The target was an HTH iclR-type domain-containing protein from Desulfobacterales.

Target sequence: MDIVSTDRPKMFFRKVTPADSSEIRLNADMIRLLMVIDENKDLLQISNEVGMDTSMLNQILPKLLELKLIEPVKKKNRFLSKKFLEDLRLNLSQAIGPMAQIVIEDTVAEMELKMSEIPGRQAAELISNIAREVPEENNQIEFKKTMIEIMKKNRL

Starting nanobody, numbered sequentially along its chain: QVQLQESGGGLVQPGGSLRLSCAASGSSPLILEMGWYRQAPGKQREQVATIILGGSTDYADSVKGRFTISRDNAKNTVYLQMNSLKPEDTAVYYCNAGWFNTKSGYDDSWGQGTQVTVSS

In silico complex, binder last:
Amino acid sequence: MDIVSTDRPKMFFRKVTPADSSEIRLNADMIRLLMVIDENKDLLQISNEVGMDTSMLNQILPKLLELKLIEPVKKKNRFLSKKFLEDLRLNLSQAIGPMAQIVIEDTVAEMELKMSEIPGRQAAELISNIAREVPEENNQIEFKKTMIEIMKKNRL
Amino acid sequence: QVQLQESGGGLVQPGGSLRLSCAASGSSPLILEMGWYRQAPGKQREQVATIILGGSTDYADSVKGRFTISRDNAKNTVYLQMNSLKPEDTAVYYCNAGWFNTKSGYDDSWGQGTQVTVSS
């Protein structure tokens, strides 16, 4: 039997602005969960951040879905594209010069990742770790600002 | 662990109908998604229909309008109503569930499959 490989899409959730803002009643637990939901966090990360176990999530998560306050996002275990990595290199080069690729490679290795298989959900962590290697504060701030915009454009 | 038990397959004439069932069992799991996949001889397994927690559904283009997926959350059971069956629907149909594991985050489980044969 040929079984589908382990690259089955994972389910993530993102906040949605309700189209119909008729009276929506939220209890404290629903508000707590809604505040931490982010499409770049898997459910394990959300569970840990909000402090809710499986039983509480099973009660609350369906209610948020039914109220259309969140929606599912299916993501494959997608890796950062060559285009994204080239954008990263170019923007880092503006901050630290020609050693940018070496800094990227070193940071990826320190995260125990392969350059060709950097998970998209780790883009923010990667950018943060690289930014610590930018010694001039103004360049670091501009690098982070630029990369945050690029991540938003790429839905990361 | 979540375990899945399929039923409802069989032999049917073109234009006929079948209803597949898949029951999930295991300790109190949070099941995020359930669905049906199929594999015809010599072909790759393909998605047929899925339904998520909250009720939203997704269908392969080849089955839209003919197949309907539904879920009974109280029983953790998913159903596939297959109408207007065609010979090209002949395949082994597999149930799948994606569920939240507090240690690994996300796991899935597969059923053993049930044969659907559409032949005159």

Every structure and binding outcome described here was computed, and none was measured.

The first variant, L32V, was predicted to bind worse than the starting design, which remained the template for further mutations. Leu32, in the binder's CDR1 loop, had rested against Met11 and Leu43 of the target. With valine there, the binder could not be placed with confidence. Valine is also hydrophobic, but it may have been too short to reach this patch.

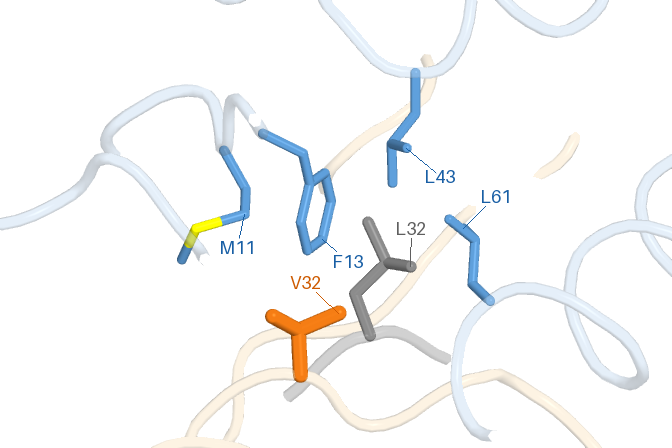
L32V near target Met11, Phe13, Leu43 and Leu61, with the old side chain in gray, the new one in orange and target residues in blue. Only one of the repeated predictions is pictured each time, with dashes for its possible hydrogen bonds; only those that persist from model to model count as bonds in the text.

G54V and N96G together were predicted to be neutral and were not kept. In CDR2, Val54 packed against target Leu65, which glycine had only grazed, while in CDR3, Gly96 gave up the hydrogen bond from Asn96 to target Arg8. Elsewhere in the binder, Thr102 gained contacts while Leu30 and Phe100 lost some. These gains and losses may have offset each other.

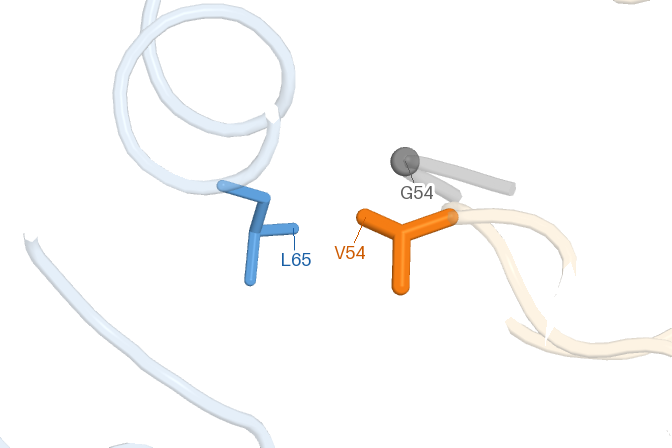
G54V beside Leu65 of the target.

For L32Y, the predicted effect was negligible, so the template stood. Tyrosine kept the contact with target Met11, exchanged target Leu43 for Phe13, and hydrogen-bonded to the target backbone at Val73. The pose shifted, drawing binder Leu30 away from target Leu57 and Asn58. A larger, mostly nonpolar side chain thus seemed tolerable here, given some rearrangement.

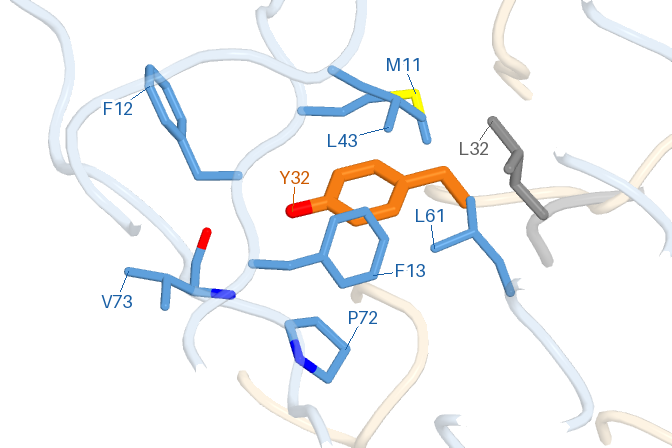
L32Y among target residues including Met11, Phe13, Leu43 and Val73.

Combining S28A with L32A was predicted to be deleterious. Binder Ser28 had only brushed target Thr54, whereas Leu32 had packed on target Met11 and Leu43, and the variant had no reliable pose. Shortening Leu32 was the likelier cause, in line with L32V, although the two mutations were not separated.

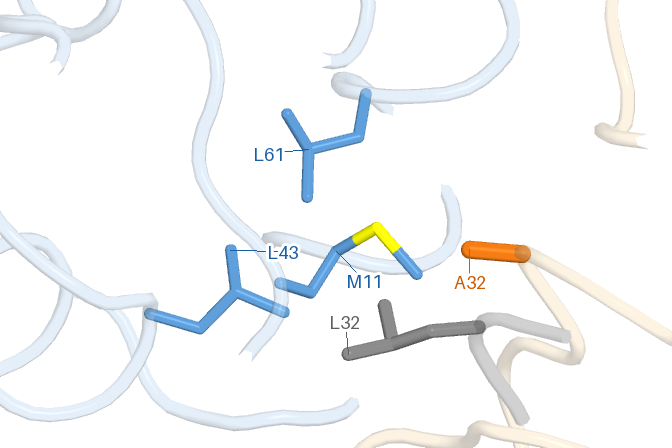
L32A with target Met11, Leu43 and Leu61.

The F100I variant was predicted to bind far worse. Phe100, in CDR3, had covered a helical surface formed by target Leu43, Leu44, Ser47, Thr54 and Leu57. With isoleucine, the binder's position became uncertain. Hydrophobicity alone was apparently not enough, perhaps because a compact, branched side chain could not span the area covered by the flat ring.

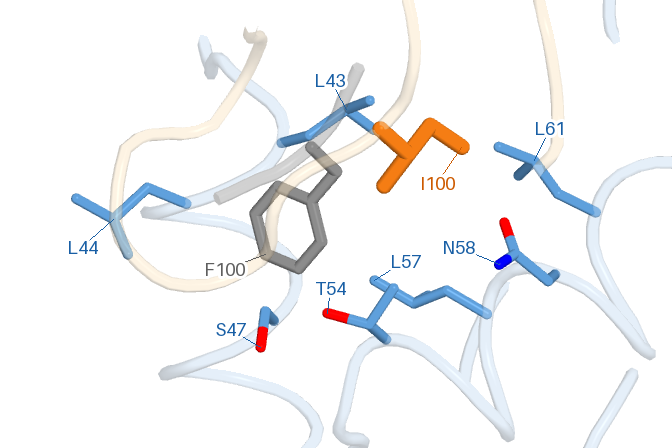
F100I with target residues including Leu43, Leu44, Ser47, Thr54 and Leu57.

L32K had a strongly negative predicted effect. No dependable model of the complex emerged, but in the earlier pose lysine would have brought a charge to target Met11 and Leu43. Removing water from a charged group is costly without a polar partner, which could explain why lysine fared worse than valine or tyrosine.

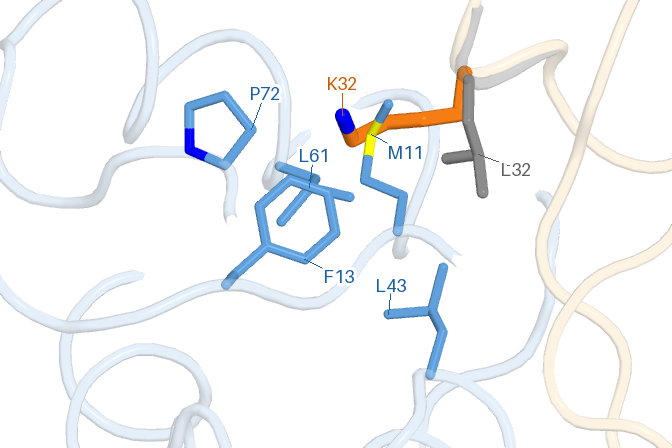
L32K laid onto the earlier design's pose, near target Met11, Phe13, Leu43, Leu61 and Pro72.

The mutation I52D was predicted to be beneficial, and this variant became the template. Ile52, in CDR2, had packed on target Met11 and Pro72, whereas aspartate formed a salt bridge with target Lys74. The pose shifted, letting binder Thr102 pack on target Asp53 and hydrogen-bond to Thr54, at the expense of some packing by binder Leu30, Leu53 and Phe100. The charge pairing, the new seating or both may have supplied the gain.

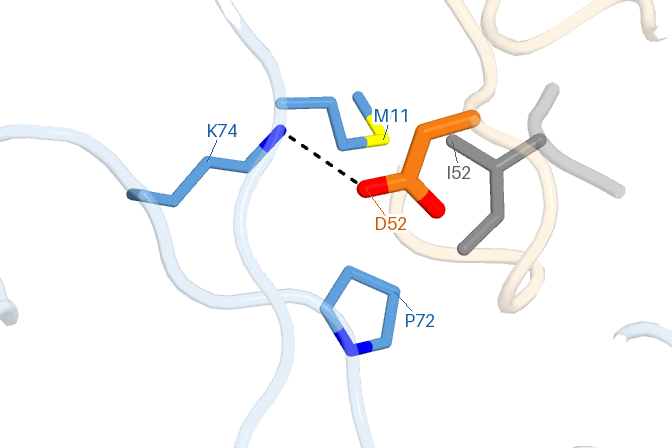
I52D beside target Met11, Pro72 and Lys74.

On this template, P29W was predicted to be neutral and was set aside. This CDR1 position hydrogen-bonded to target Asn58 through its backbone both before and after the mutation, which may be why such a different side chain mattered little. Binder Tyr106 picked up contacts with target Asp42 and Leu43, without a net benefit.

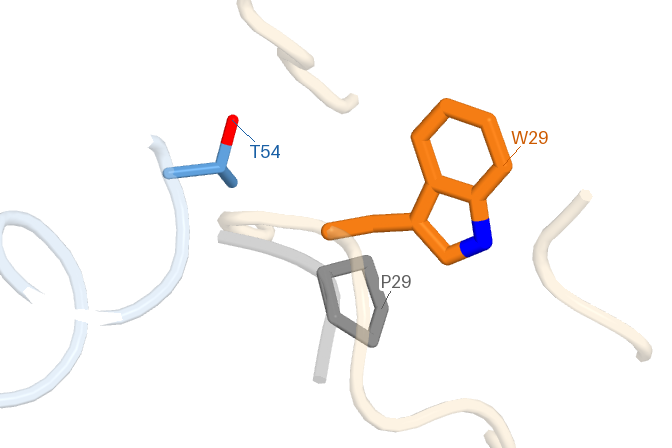
P29W near Thr54 of the target.

A variant carrying L53I and Y106D was predicted to bind better, and both mutations joined I52D in the template. In CDR2, Ile53 kept leucine's contact with target Leu65 and also reached Phe13. In CDR3, Tyr106 had lain against target Lys10, Met11 and Asp42 and hydrogen-bonded to the target backbone, whereas Asp106 merely skimmed Lys10. Binder Leu30 meanwhile gained packing on target Leu43 and Leu61. A closer hydrophobic fit may have outweighed the lost tyrosine contacts, but neither mutation could be credited alone.

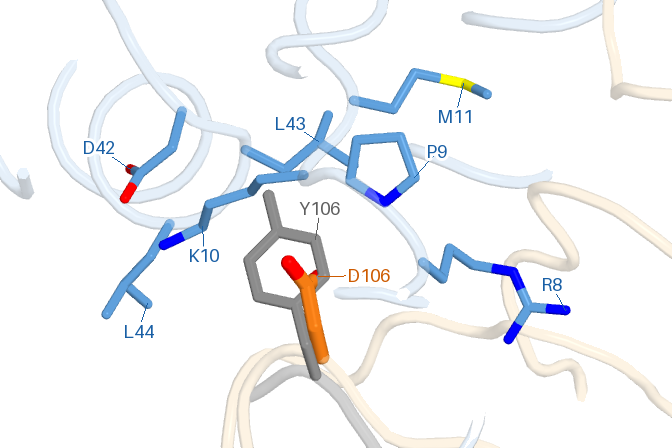
Y106D with target residues including Lys10, Met11, Asp42 and Leu43.

G54L paired with D108F was predicted to be strongly deleterious. Binder Leu54 packed on target Leu65 and Pro72, which glycine had scarcely reached. In CDR3, however, the salt bridge from Asp108 to target Arg8 vanished, and Phe108 made only glancing contact with target Ser5. Binder Leu30 also lost target Leu43. The broken salt bridge was a plausible cause, though added bulk at position 54 could have contributed.

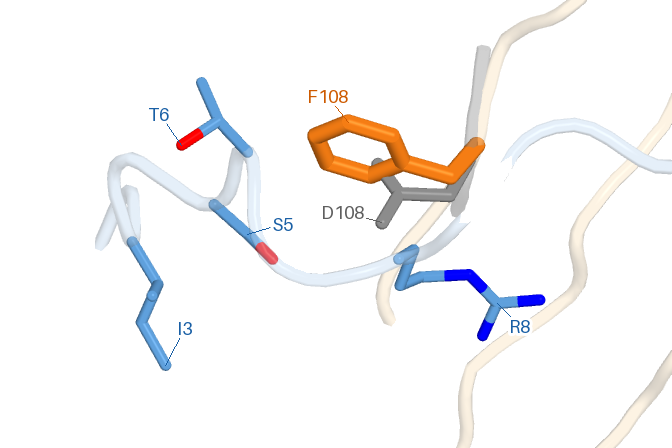
D108F near target Ile3, Ser5, Thr6 and Arg8.

With L30F and L32G, the predicted effect was large and negative. The two CDR1 leucines had together covered target Met11, Leu43, Asn58 and Leu61, but their replacements only grazed Asn58. The binder shifted, and its Thr102 came away from target Asp53 and Thr54. New contacts from binder Pro29 and Ile31 apparently could not make up for the lost hydrophobic packing.

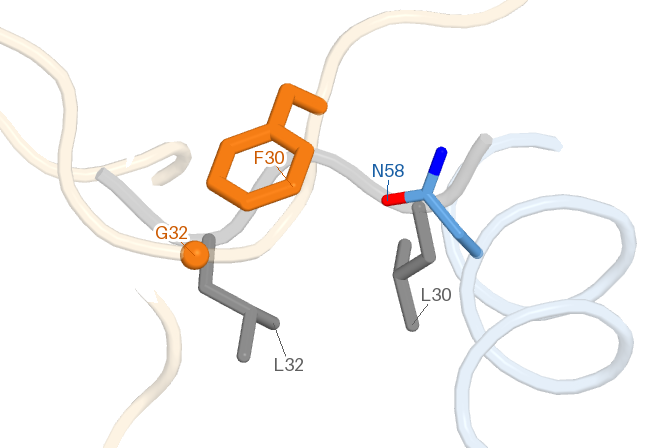
L30F and L32G near target Asn58, with the old binder laid onto the new pose.

L30G alone was predicted to bind far worse than the template. Binder Leu30 had nestled against target Leu43, Asn58 and Leu61, and without it no convincing pose was found. Glycine removes the side chain and makes the backbone more flexible, so both the packing and the shape of CDR1 may have suffered.

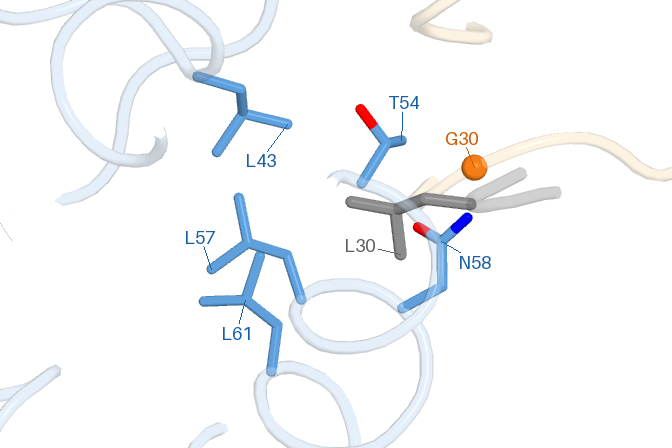
L30G with target Leu43, Thr54, Leu57, Asn58 and Leu61.

The predicted effect of D52S was negative, and aspartate was retained. In the template, Asp52 lay against target Lys74, although that model showed no salt bridge between them. Serine lost this contact and hardly reached target Met11. Since aspartate had now outperformed both isoleucine and serine, a negative charge near target Lys74 seemed useful.

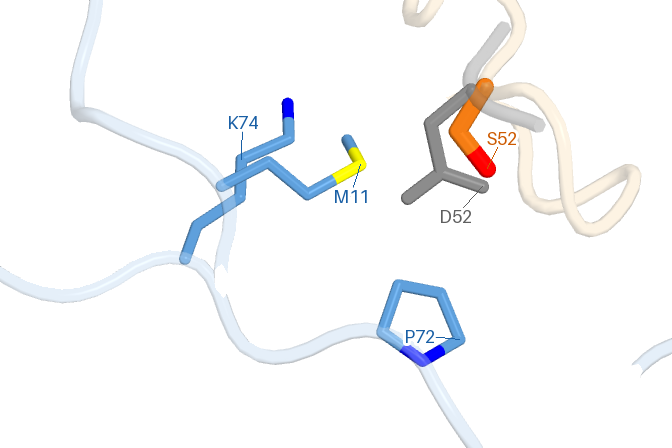
D52S beside target Met11, Pro72 and Lys74.

Together, T102R and D106M were predicted to be deleterious. Thr102, in CDR3, had packed on target Asp53 and Thr54, hydrogen-bonding to the latter through both backbone and side chain. The longer arginine bonded to target Ser47 and Asn48 instead. Met106 packed on target Arg8, replacing aspartate's faint contact with Lys10, while binder Phe100 gained packing and Leu30 lost some. Losing the close fit at target Thr54 may have been costly, but the effects of the two mutations could not be separated.

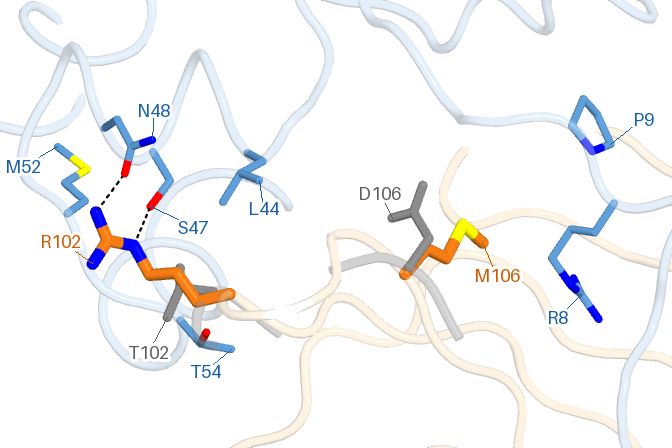
T102R and D106M with target residues including Arg8, Ser47, Asn48 and Thr54.

T102V was predicted to bind about as well as the template, which was left unchanged. Valine resembles threonine in shape, and it preserved the packing on target Asp53 and Thr54 and the backbone hydrogen bond to Thr54. The side-chain hydrogen bond disappeared, while binder Asp52 formed a salt bridge with target Lys74. The threonine hydroxyl therefore appeared dispensable.

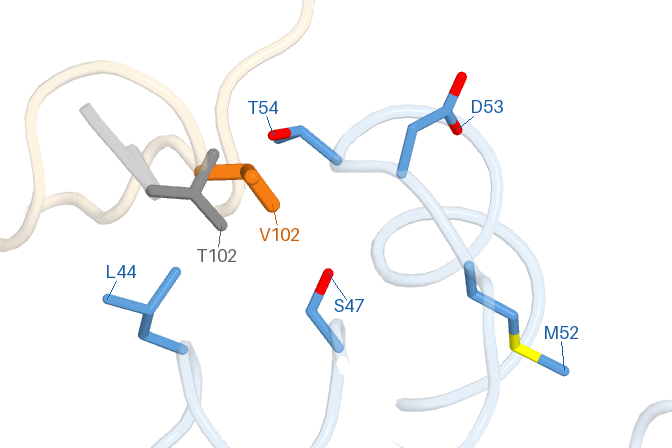
T102V with target Leu44, Ser47, Met52, Asp53 and Thr54.

The combination of L30F and N101S was predicted to bind far worse. Position 101, in CDR3, only brushed target Thr54 with either residue. Phe30 kept leucine's contacts with target Asn58 and Leu61 but left Leu43 for Pro62 and Leu65. The pose shifted, and despite new salt bridges to target Lys75 and Arg78, binder Leu32, Ile53 and Thr102 all lost packing. The ring may have been too bulky for the leucine's site, although L30F was never tested alone.

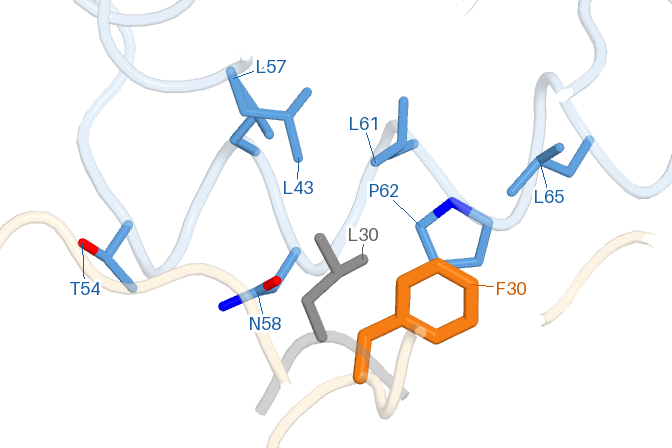
L30F among target residues including Leu43, Asn58, Leu61, Pro62 and Leu65.

The best design overall carried I52D, L53I and Y106D. It was predicted to bind far better than the starting nanobody, and its interface was modelled with moderate confidence.

Final sequence: QVQLQESGGGLVQPGGSLRLSCAASGSSPLILEMGWYRQAPGKQREQVATIDIGGSTDYADSVKGRFTISRDNAKNTVYLQMNSLKPEDTAVYYCNAGWFNTKSGDDDSWGQGTQVTVSS

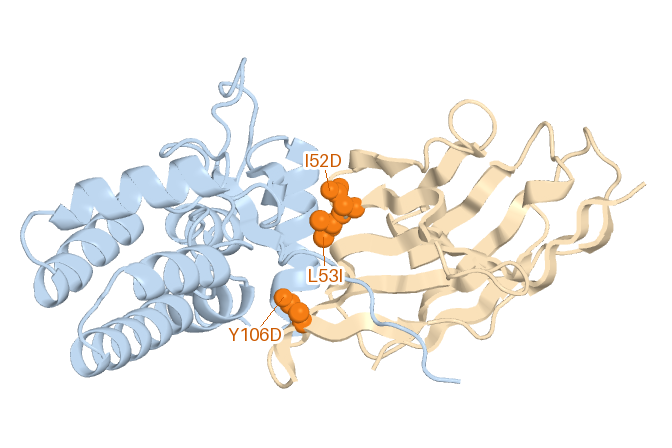
The whole final complex, with the target in pale blue, the binder in pale orange and the side chains that differ from the start as orange spheres.

Against this target, the predictions favored well-fitted hydrophobic side chains at binder positions 30, 32, 53 and 100. Leu30 sat on target Leu43 and Leu61, Leu32 on Met11 and Leu43, and the ring of Phe100 on Leu43, Leu44 and Leu57. Binder position 32 also tolerated tyrosine. Ile53 covered target Phe13 and Leu65, though its benefit was seen only together with Asp106.

Around this core, the predictions favored acidic binder residues facing the target's basic ones: Asp52 near Lys74, Asp108 paired with Arg8, and Glu33, which was never varied, bridging both. A small branched residue, threonine or valine, suited binder position 102 against target Asp53 and Thr54. The predictions disfavored shortening either CDR1 leucine, placing lysine at position 32, exchanging Phe100 for isoleucine, or replacing Asp52 with serine. Phenylalanine at binder position 30 or 108 and arginine at 102 also looked worth avoiding, though that evidence came only from paired mutations.